The target was a DUF1877 family protein from Promicromonosporaceae, with the sequence: MGMIHCEYARLAADDFDKARTDLTWALEHIDELAGEWTQVDLPAKEARYFSIGTVWGPLHTVLRVHGGMPVDPVHGGAALASTGGITPARYLGPEDVEKAAAFLVGTSFDILAPLAVADHVCDEDVCPDPAEHAAETDAALLAEAYGELAAFYGAAAEAGDAVVLMLN

The starting design was a minibinder of 65 residues: PPYITPRRLMLMLLKLAEFIIEEIKEENEDFDDDDEEELYDIFLEIIDKIVERYIYINYFGGFNQ

Modelled complex:
């Protein structure tokens, strides 16, 4: 039993056009990108597939509390499928990728860091004392994940790519 | 952990739906493009609910039955 990962695929314009009209092709193509990614350890700015792992939840919360995002780079966008239900795949078109990249590159994690250590769980049934220690560890993991996400989106934006966002 | 990801499950179900639609088309000359599109949309709705429940059971332990 595993935690949900949030993962990202860059699609050039032609591939993005096809992905929006052929969901099966899109998922097969992304599966190929994921397979290639596991074979080669490329930096986020060079990779066409990227996983932020399970820290996407806490990172998403921090960014929502901060606000000011023109688009949601963590798990926003539109459903790739037409159903409107909860689907594992969403997309940001090239214009939205540009906005996401500009926000991530232009917003230092130092500004976000106080939100990452804020105690939002003291009054919950979650472990407060381990949570405060875990928040310090999570802040370091969040900073690393944020930097990689920013690099990934920055490279996608420079290339004019779209991004597909997936829960796995 | 070795499990079927939600993406892989959705892909498998989509391929099954497409297979079913092709079988119906081969057996029914009156099954037109509008019928196919309508049935595909029904399958997508069903698949979305299956994947949603899969995520819920496997990542949240079926906690809220």
């Amino acid at each position: 039993m595993g935690m949900i990962h949030c993962e990202y695929a860059r699609l050039a314009a032609d591939d993005f056009d096809k992905a929006r009209t052929d969901l099966t092709w899109a998922l097969e193509h992304i599966d190929e990108l994921a397979g290639e990614w596991t074979q080669v350890d490329l930096p986020a700015k060079e990779a066409r597939y990227f996983s932020i792992g399970t820290v996407w939840g806490p990172l998403h919360t921090v960014l929502r509390v901060h606000g000011g995002m023109p688009v949601d780079p963590v798990h926003g966008g539109a459903a790739l499928a037409s159903t409107g239900g909860i689907t594992p795949a969403r997309y940001l078109g090239p214009e939205d990728v540009e906005k996401a990249a500009a926000f991530l590159v232009g917003t230092s994690f130092d500004i976000l860091a106080p939100l990452a250590v804020a105690d939002h769980v003291c009054d919950e049934d979650v472990c407060p004392d381990p949570a405060e220690h875990a928040a310090e560890t999570d802040a370091a993991l969040l900073a690393e994940a944020y930097g990689e996400l920013a690099a990934f989106y920055g490279a996608a934006a420079e290339a004019g790519d779209a991004v597909v966002l997936m829960l796995n | 952990p070795p499990y079927i990801t939600p993406r892989r499950l959705m892909l498998m179900l989509l391929k099954l739906a497409e297979f079913i639609i092709e079988e119906i088309k081969e057996e029914n000359e009156d099954f037109d493009d509008d019928d196919e599109e309508e049935l595909y949309d029904i399958f997508l709705e069903i698949i979305d609910k299956i994947v949603e429940r899969y995520i819920y059971i496997n990542y949240f332990g079926g906690f809220n039955q």

All structures and effects on binding described here were predicted by computation, and none was measured.

In the first step, adding p.Leu14Trp to the binder was predicted to make binding far weaker. Leu14, in the binder's first helix, had rested against Leu23 of the target, whereas the tryptophan variant could not be placed on the target with confidence. The indole ring was probably too bulky for a site where leucine met leucine. The starting design remained the parent.

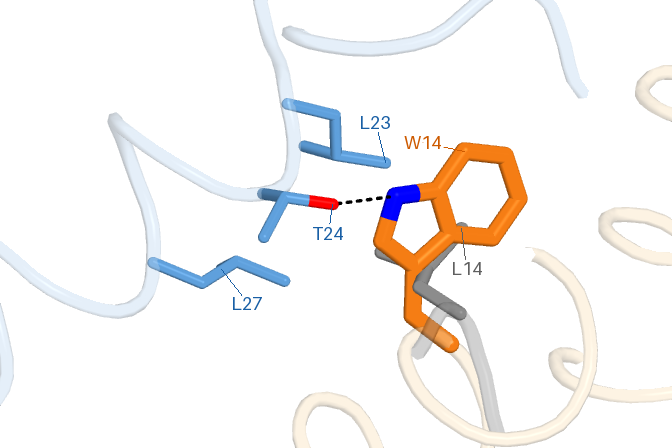
The p.Leu14Trp mutation, with the old side chain in gray, the new one in orange, and target residues Leu23, Thr24 and Leu27 in blue. These views use one predicted model apiece and draw its polar contacts as dashes; the description keeps to bonds found in a majority of the models.

The computed outcome of p.Leu11Tyr for engagement of the target was a loss. Leu11, a turn earlier in the same helix, had lain across the target's helical residues Thr24, Leu27 and Glu28. No reliable arrangement of the complex emerged with tyrosine, which suggested that its long, rigid ring fitted this surface less well than a branched aliphatic chain. The mutation was discarded.

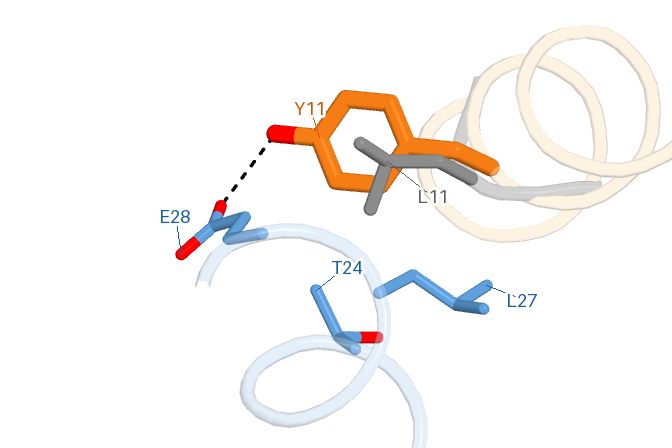
The p.Leu11Tyr mutation beside target residues Thr24, Leu27 and Glu28.

The p.Asp41Ala variant's modelled binding paralleled that of the parent. Neither aspartate nor alanine at this position in the second helix made a lasting contact with the target, although the binder's Asp48 gained one with target Thr83. The carboxylate at position 41 thus appeared to contribute little, and the parent was unchanged.

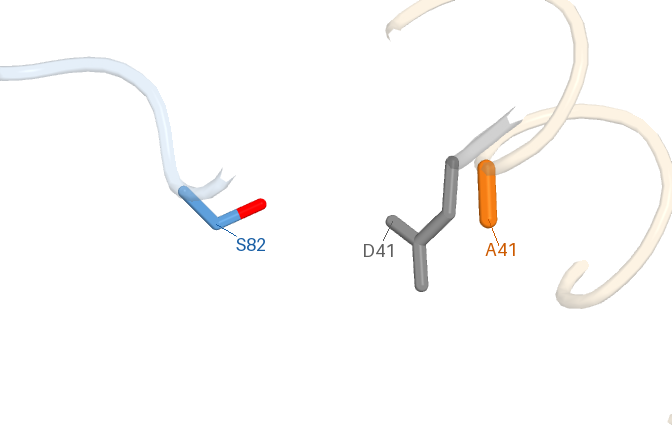
The p.Asp41Ala mutation, shown with target residue Ser82.

With p.Arg7Met, the binder was predicted to hold the target more firmly. Arg7, near the start of the first helix, had leaned on the target's Ile30, formed a salt bridge with its Asp31 and hydrogen-bonded to its Tyr49. Methionine gave these up and only grazed target Leu27, Pro88, Met166 and Asn168. The contacts alone did not explain the gain; possibly the cost of accommodating a large, charged group had outweighed its polar interactions. This variant became the parent.

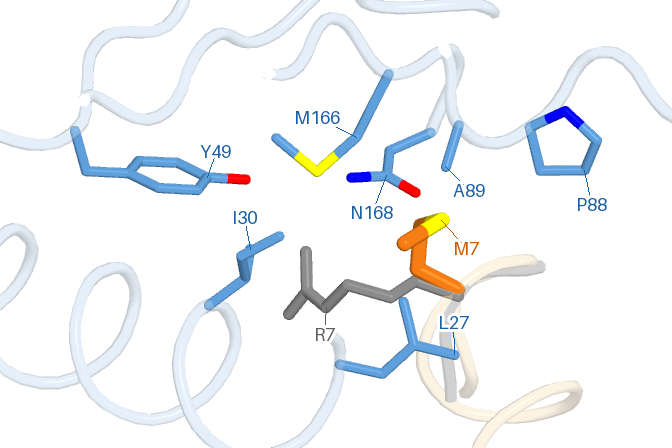
The p.Arg7Met mutation among target residues Leu27, Ile30, Tyr49, Pro88, Met166 and Asn168.

Bearing the p.Leu11Asp substitution, the binder was expected to bind the target much less strongly. In the new parent, Leu11 sat against target Leu27 and Glu28, but with aspartate the binder's placement became uncertain. A short carboxylate would both withdraw nonpolar surface from Leu27 and bring negative charge toward Glu28, and either effect could have contributed. Leucine was retained.

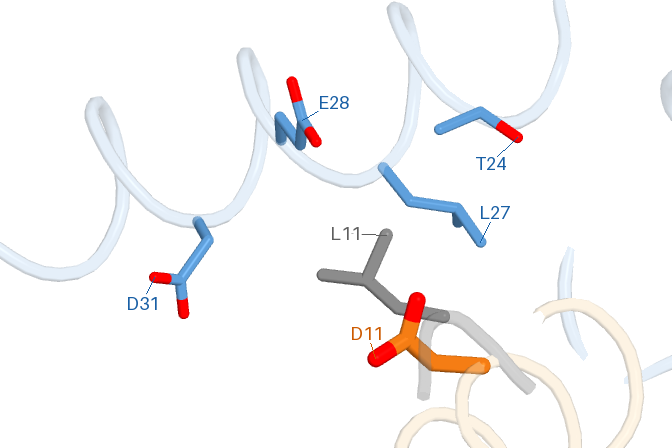
The p.Leu11Asp mutation with target residues Thr24, Leu27, Glu28 and Asp31.

When p.Asn58Phe was made in the next step, predicted binding was comparable to the parent's. Asn58, late in the second helix, had no persistent partner, while phenylalanine reached the target's Gly2 and Ile4. The binder also gained a hydrogen bond from the Met7 backbone to target Asn168 and a contact between Leu44 and target Ala81. However, its Tyr59 left target Asn168 and its Phe60 left target Ile4. The new ring seemed to redistribute contacts without net benefit, and it was not carried forward.

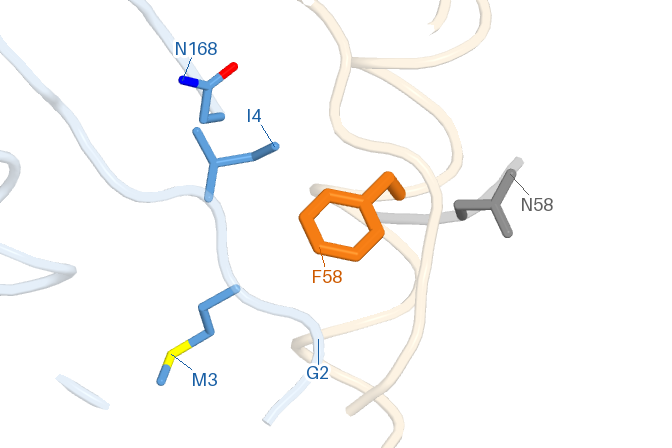
The p.Asn58Phe mutation near target residues Gly2, Met3, Ile4 and Asn168.

Adding p.Leu11Phe to the binder made modelled binding far weaker. The fit of Leu11 against target Leu27 and Glu28 gave way to a complex with no dependable geometry. Because phenylalanine is nonpolar, hydrophobicity alone was evidently insufficient. Taken with tyrosine and aspartate, the result pointed to a need for leucine's size and shape, although it left unexplained why tyrosine had cost less. The parent stood.

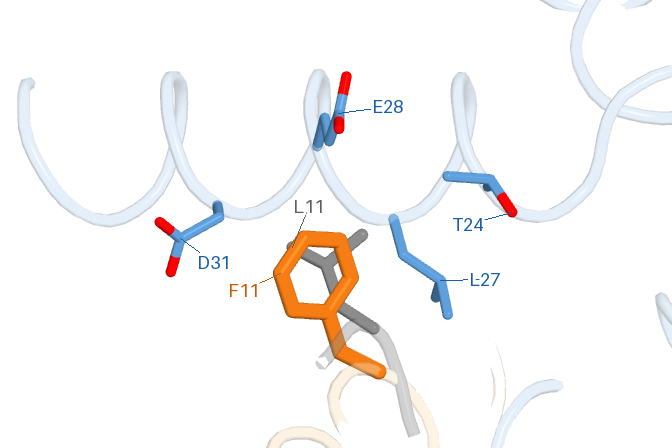
The p.Leu11Phe mutation alongside target residues Thr24, Leu27, Glu28 and Asp31.

The predicted outcome of p.Met10Ala for engagement of the target was essentially no change. Met10, in the first helix, had pressed against target Leu27, which alanine scarcely reached. Elsewhere, binder Pro1 met target His5, the Met7 backbone bonded to target Asn168, and binder Asp48 traded its hydrogen bond with target Thr83 for one with the backbone of target Thr87. Either methionine had contributed little or these adjustments offset its removal. The parent kept Met10.

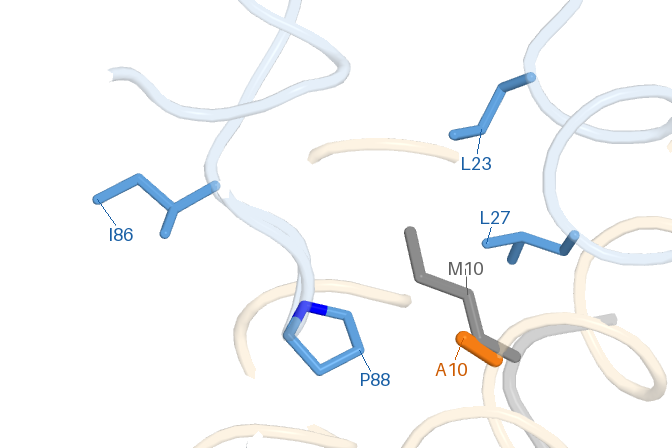
The p.Met10Ala mutation with target residues Leu23, Leu27, Ile86 and Pro88.

The p.Glu18Arg variant underperformed the parent in computed binding. Glu18, farther along the first helix, had both lain against target Thr24 and hydrogen-bonded to it, whereas arginine found no stable partner. A carboxylate can accept a hydrogen bond from a threonine hydroxyl, but a guanidinium group cannot, and the loss of this interaction probably accounted for the decline. The mutation was set aside.

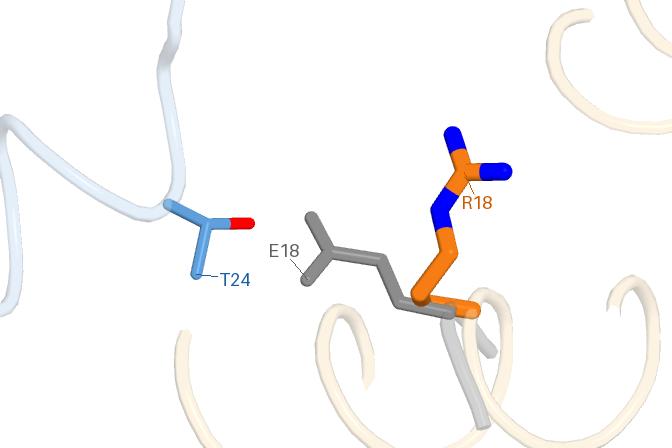
The p.Glu18Arg mutation and target residue Thr24.

With p.Met7Ser, the binder was predicted to hold the target about as firmly as before. Methionine's glancing contacts with target Leu27, Pro88, Met166 and Asn168 were replaced by hydrogen bonds to Asn168 from the serine's backbone and side chain. That a small polar residue served about equally well suggested that the earlier gain at position 7 owed more to removing arginine than to methionine's hydrophobicity. Met7 stayed in the parent.

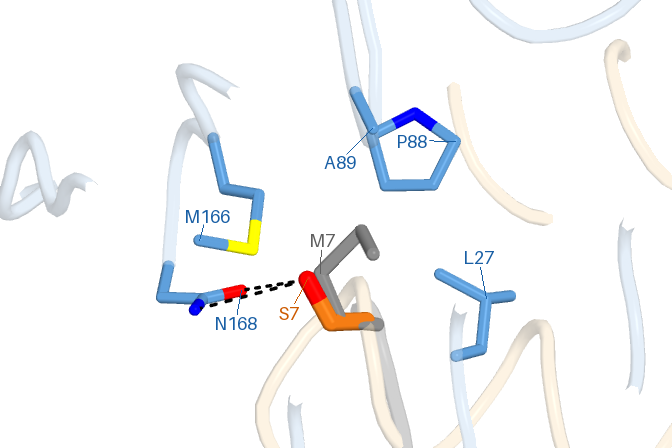
The p.Met7Ser mutation among target residues Leu27, Pro88, Ala89, Met166 and Asn168.

Bearing the p.Pro6Arg substitution, the binder bound less strongly in the prediction. Pro6, at the start of the first helix, had rested on Asn168 in a target strand, while arginine lay against Pro88 in a target loop. The Met7 backbone gained a hydrogen bond to target Asn168, but binder Phe60 lost its contact with target Ile4. Proline's compact ring, which suits the first turn of a helix, may have helped seat this end of the binder, and it was retained.

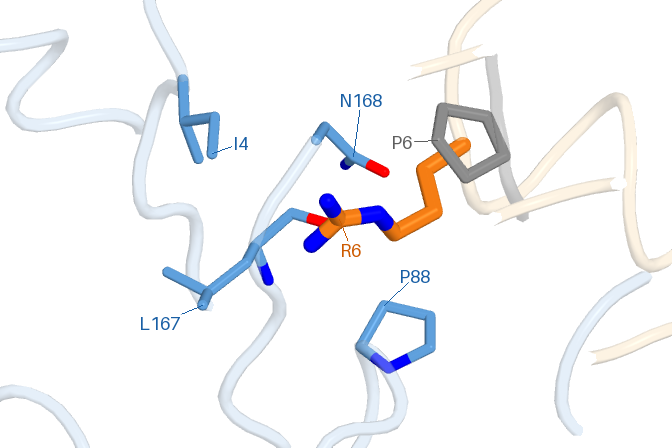
The p.Pro6Arg mutation with target residues Ile4, Pro88, Leu167 and Asn168.

When p.Lys15Glu was made, the expected binding was poorer. Lys15, in the first helix, had run alongside target Glu28 and formed a salt bridge with it. Glutamate instead put a negative charge close to that carboxylate, and binder Thr5 also lost touch with target Asn168. Exchanging attraction for repulsion was the likeliest cause of the loss, and the parent kept its lysine.

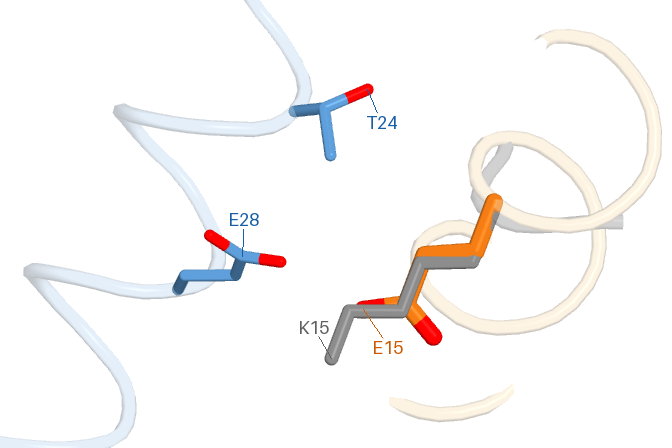
The p.Lys15Glu mutation beside target residues Thr24 and Glu28.

Adding p.Glu18Asp to the binder was predicted to weaken binding. Aspartate preserved the charge but, being shorter by a methylene group, only brushed target Thr24 and no longer hydrogen-bonded to it. Together with the arginine variant, this implied that position 18 needed both a hydrogen-bond acceptor and enough length to deliver it. Glutamate remained.

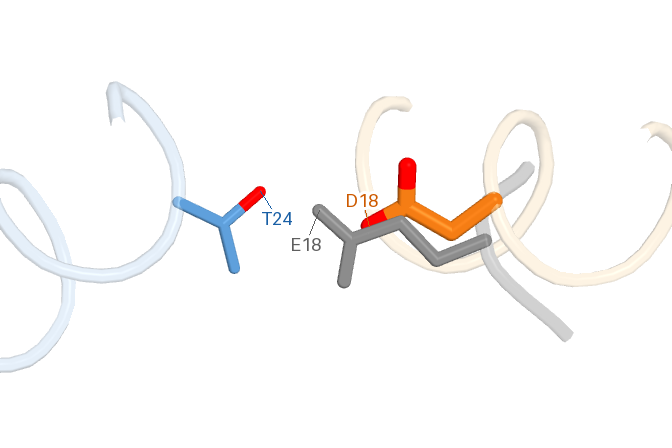
The p.Glu18Asp mutation, shown with target residue Thr24.

The modelled outcome of p.Tyr59Arg for engagement of the target was an improvement. Tyr59, near the end of the second helix, had lain against target Met3, Ile4 and Asn168, whereas arginine made only light contact with target Gly2, Met3, Ile4, Trp56 and Asp125. Binder Phe60 parted from target Ile4, but near the binder's amino terminus, Tyr3 met target Asn168, Pro6 met target Leu167, and the Met7 backbone bonded to Asn168. A positive charge near Asp125 may have helped, as may the closer seating against the target strand, though the contacts could not distinguish these explanations. The variant became the parent, carrying p.Arg7Met + p.Tyr59Arg.

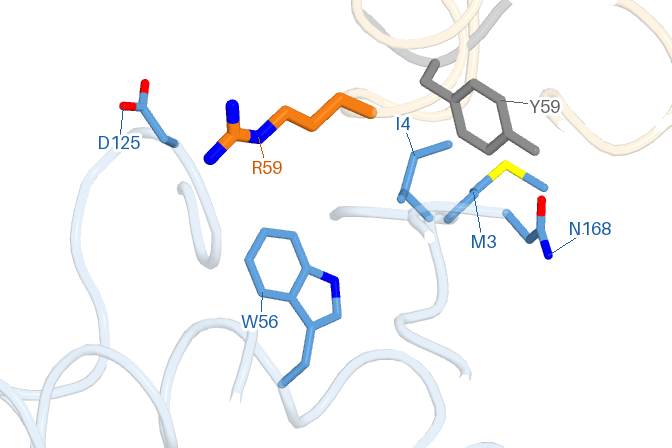
The p.Tyr59Arg mutation among target residues Met3, Ile4, Trp56, Asp125 and Asn168.

The p.Met10Tyr variant's predicted binding outperformed that of this parent. Tyrosine preserved methionine's contacts with target Leu27 and Pro88 and extended to Thr87. Binder Leu14 also gained target Thr24, and binder Val51 gained target Thr87. In exchange, Lys15 no longer lay closely against target Glu28, and Asp48 lost its hydrogen bond to target Thr83 and its close packing with Thr87. Since alanine had been tolerated in an earlier parent, methionine had perhaps underused a space between the target's helix and loop that the ring filled better. The mutation was carried forward.

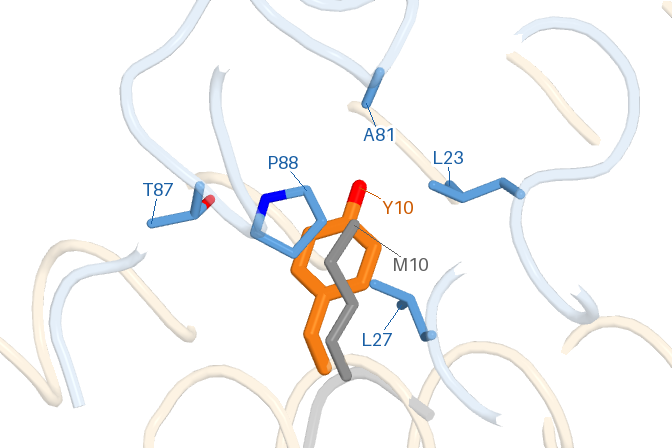
The p.Met10Tyr mutation with target residues Leu23, Leu27, Ala81, Thr87 and Pro88.

With p.Asp48Lys, the binder was computed to hold the target far less firmly. Asp48, in the second helix, had nestled against Thr83 and hydrogen-bonded to Thr87 in the target loop. Lysine merely skimmed Thr83, Gly84 and Thr87, and binder Tyr10 lost its contact with Thr87, although Lys15 again settled against target Glu28. A short acceptor probably suited the loop's hydroxyl and amide groups in a way that a long, positively charged donor could not. The mutation was not kept.

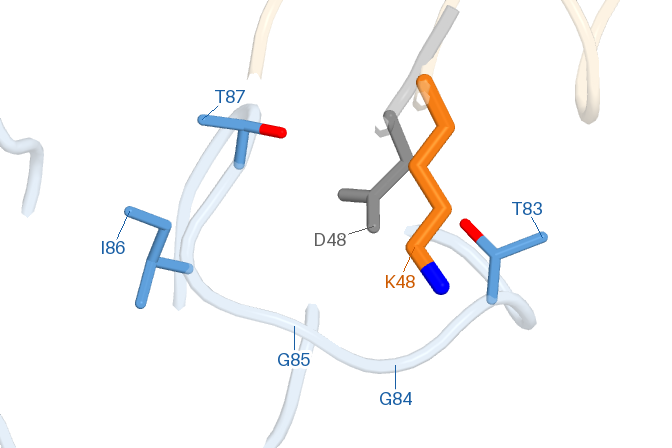
The p.Asp48Lys mutation beside target residues Thr83, Gly84, Gly85, Ile86 and Thr87.

The best design overall carried p.Arg7Met + p.Met10Tyr + p.Tyr59Arg and was predicted to bind far better than the starting design. Its sequence was: PPYITPMRLYLMLLKLAEFIIEEIKEENEDFDDDDEEELYDIFLEIIDKIVERYIYINRFGGFNQ

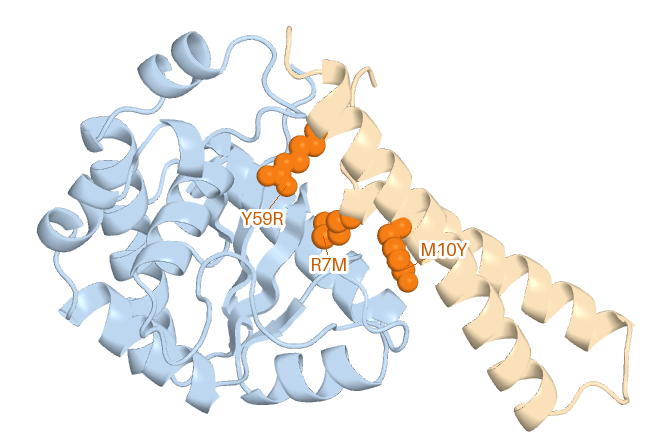
The whole final complex, with the target in pale blue, the binder in pale orange, and the side chains changed by p.Arg7Met + p.Met10Tyr + p.Tyr59Arg as orange spheres.

The predictions favored a binder whose first helix matched the target's helical surface from Leu23 to Asp31. At its center were the binder's Leu11 and Leu14, with Tyr10 spanning from target Leu27 to the loop at Thr87 and Pro88. Around this core, they favored a positive charge at binder position 15 facing target Glu28, the full reach of glutamate at position 18 for target Thr24, and aspartate at position 48 for the threonine-bearing loop. Near the target strand ending in Asn168, the preference was for proline at position 6 and an uncharged residue, methionine or serine, at position 7. Arginine was preferred to tyrosine at position 59, while the substitutions at positions 41 and 58 made little difference.

The changes to avoid, by the same predictions, were aromatic rings at binder positions 11 and 14, aspartate at 11 or 18, arginine at 6 or 7, and charge reversal at 15, 18 or 48.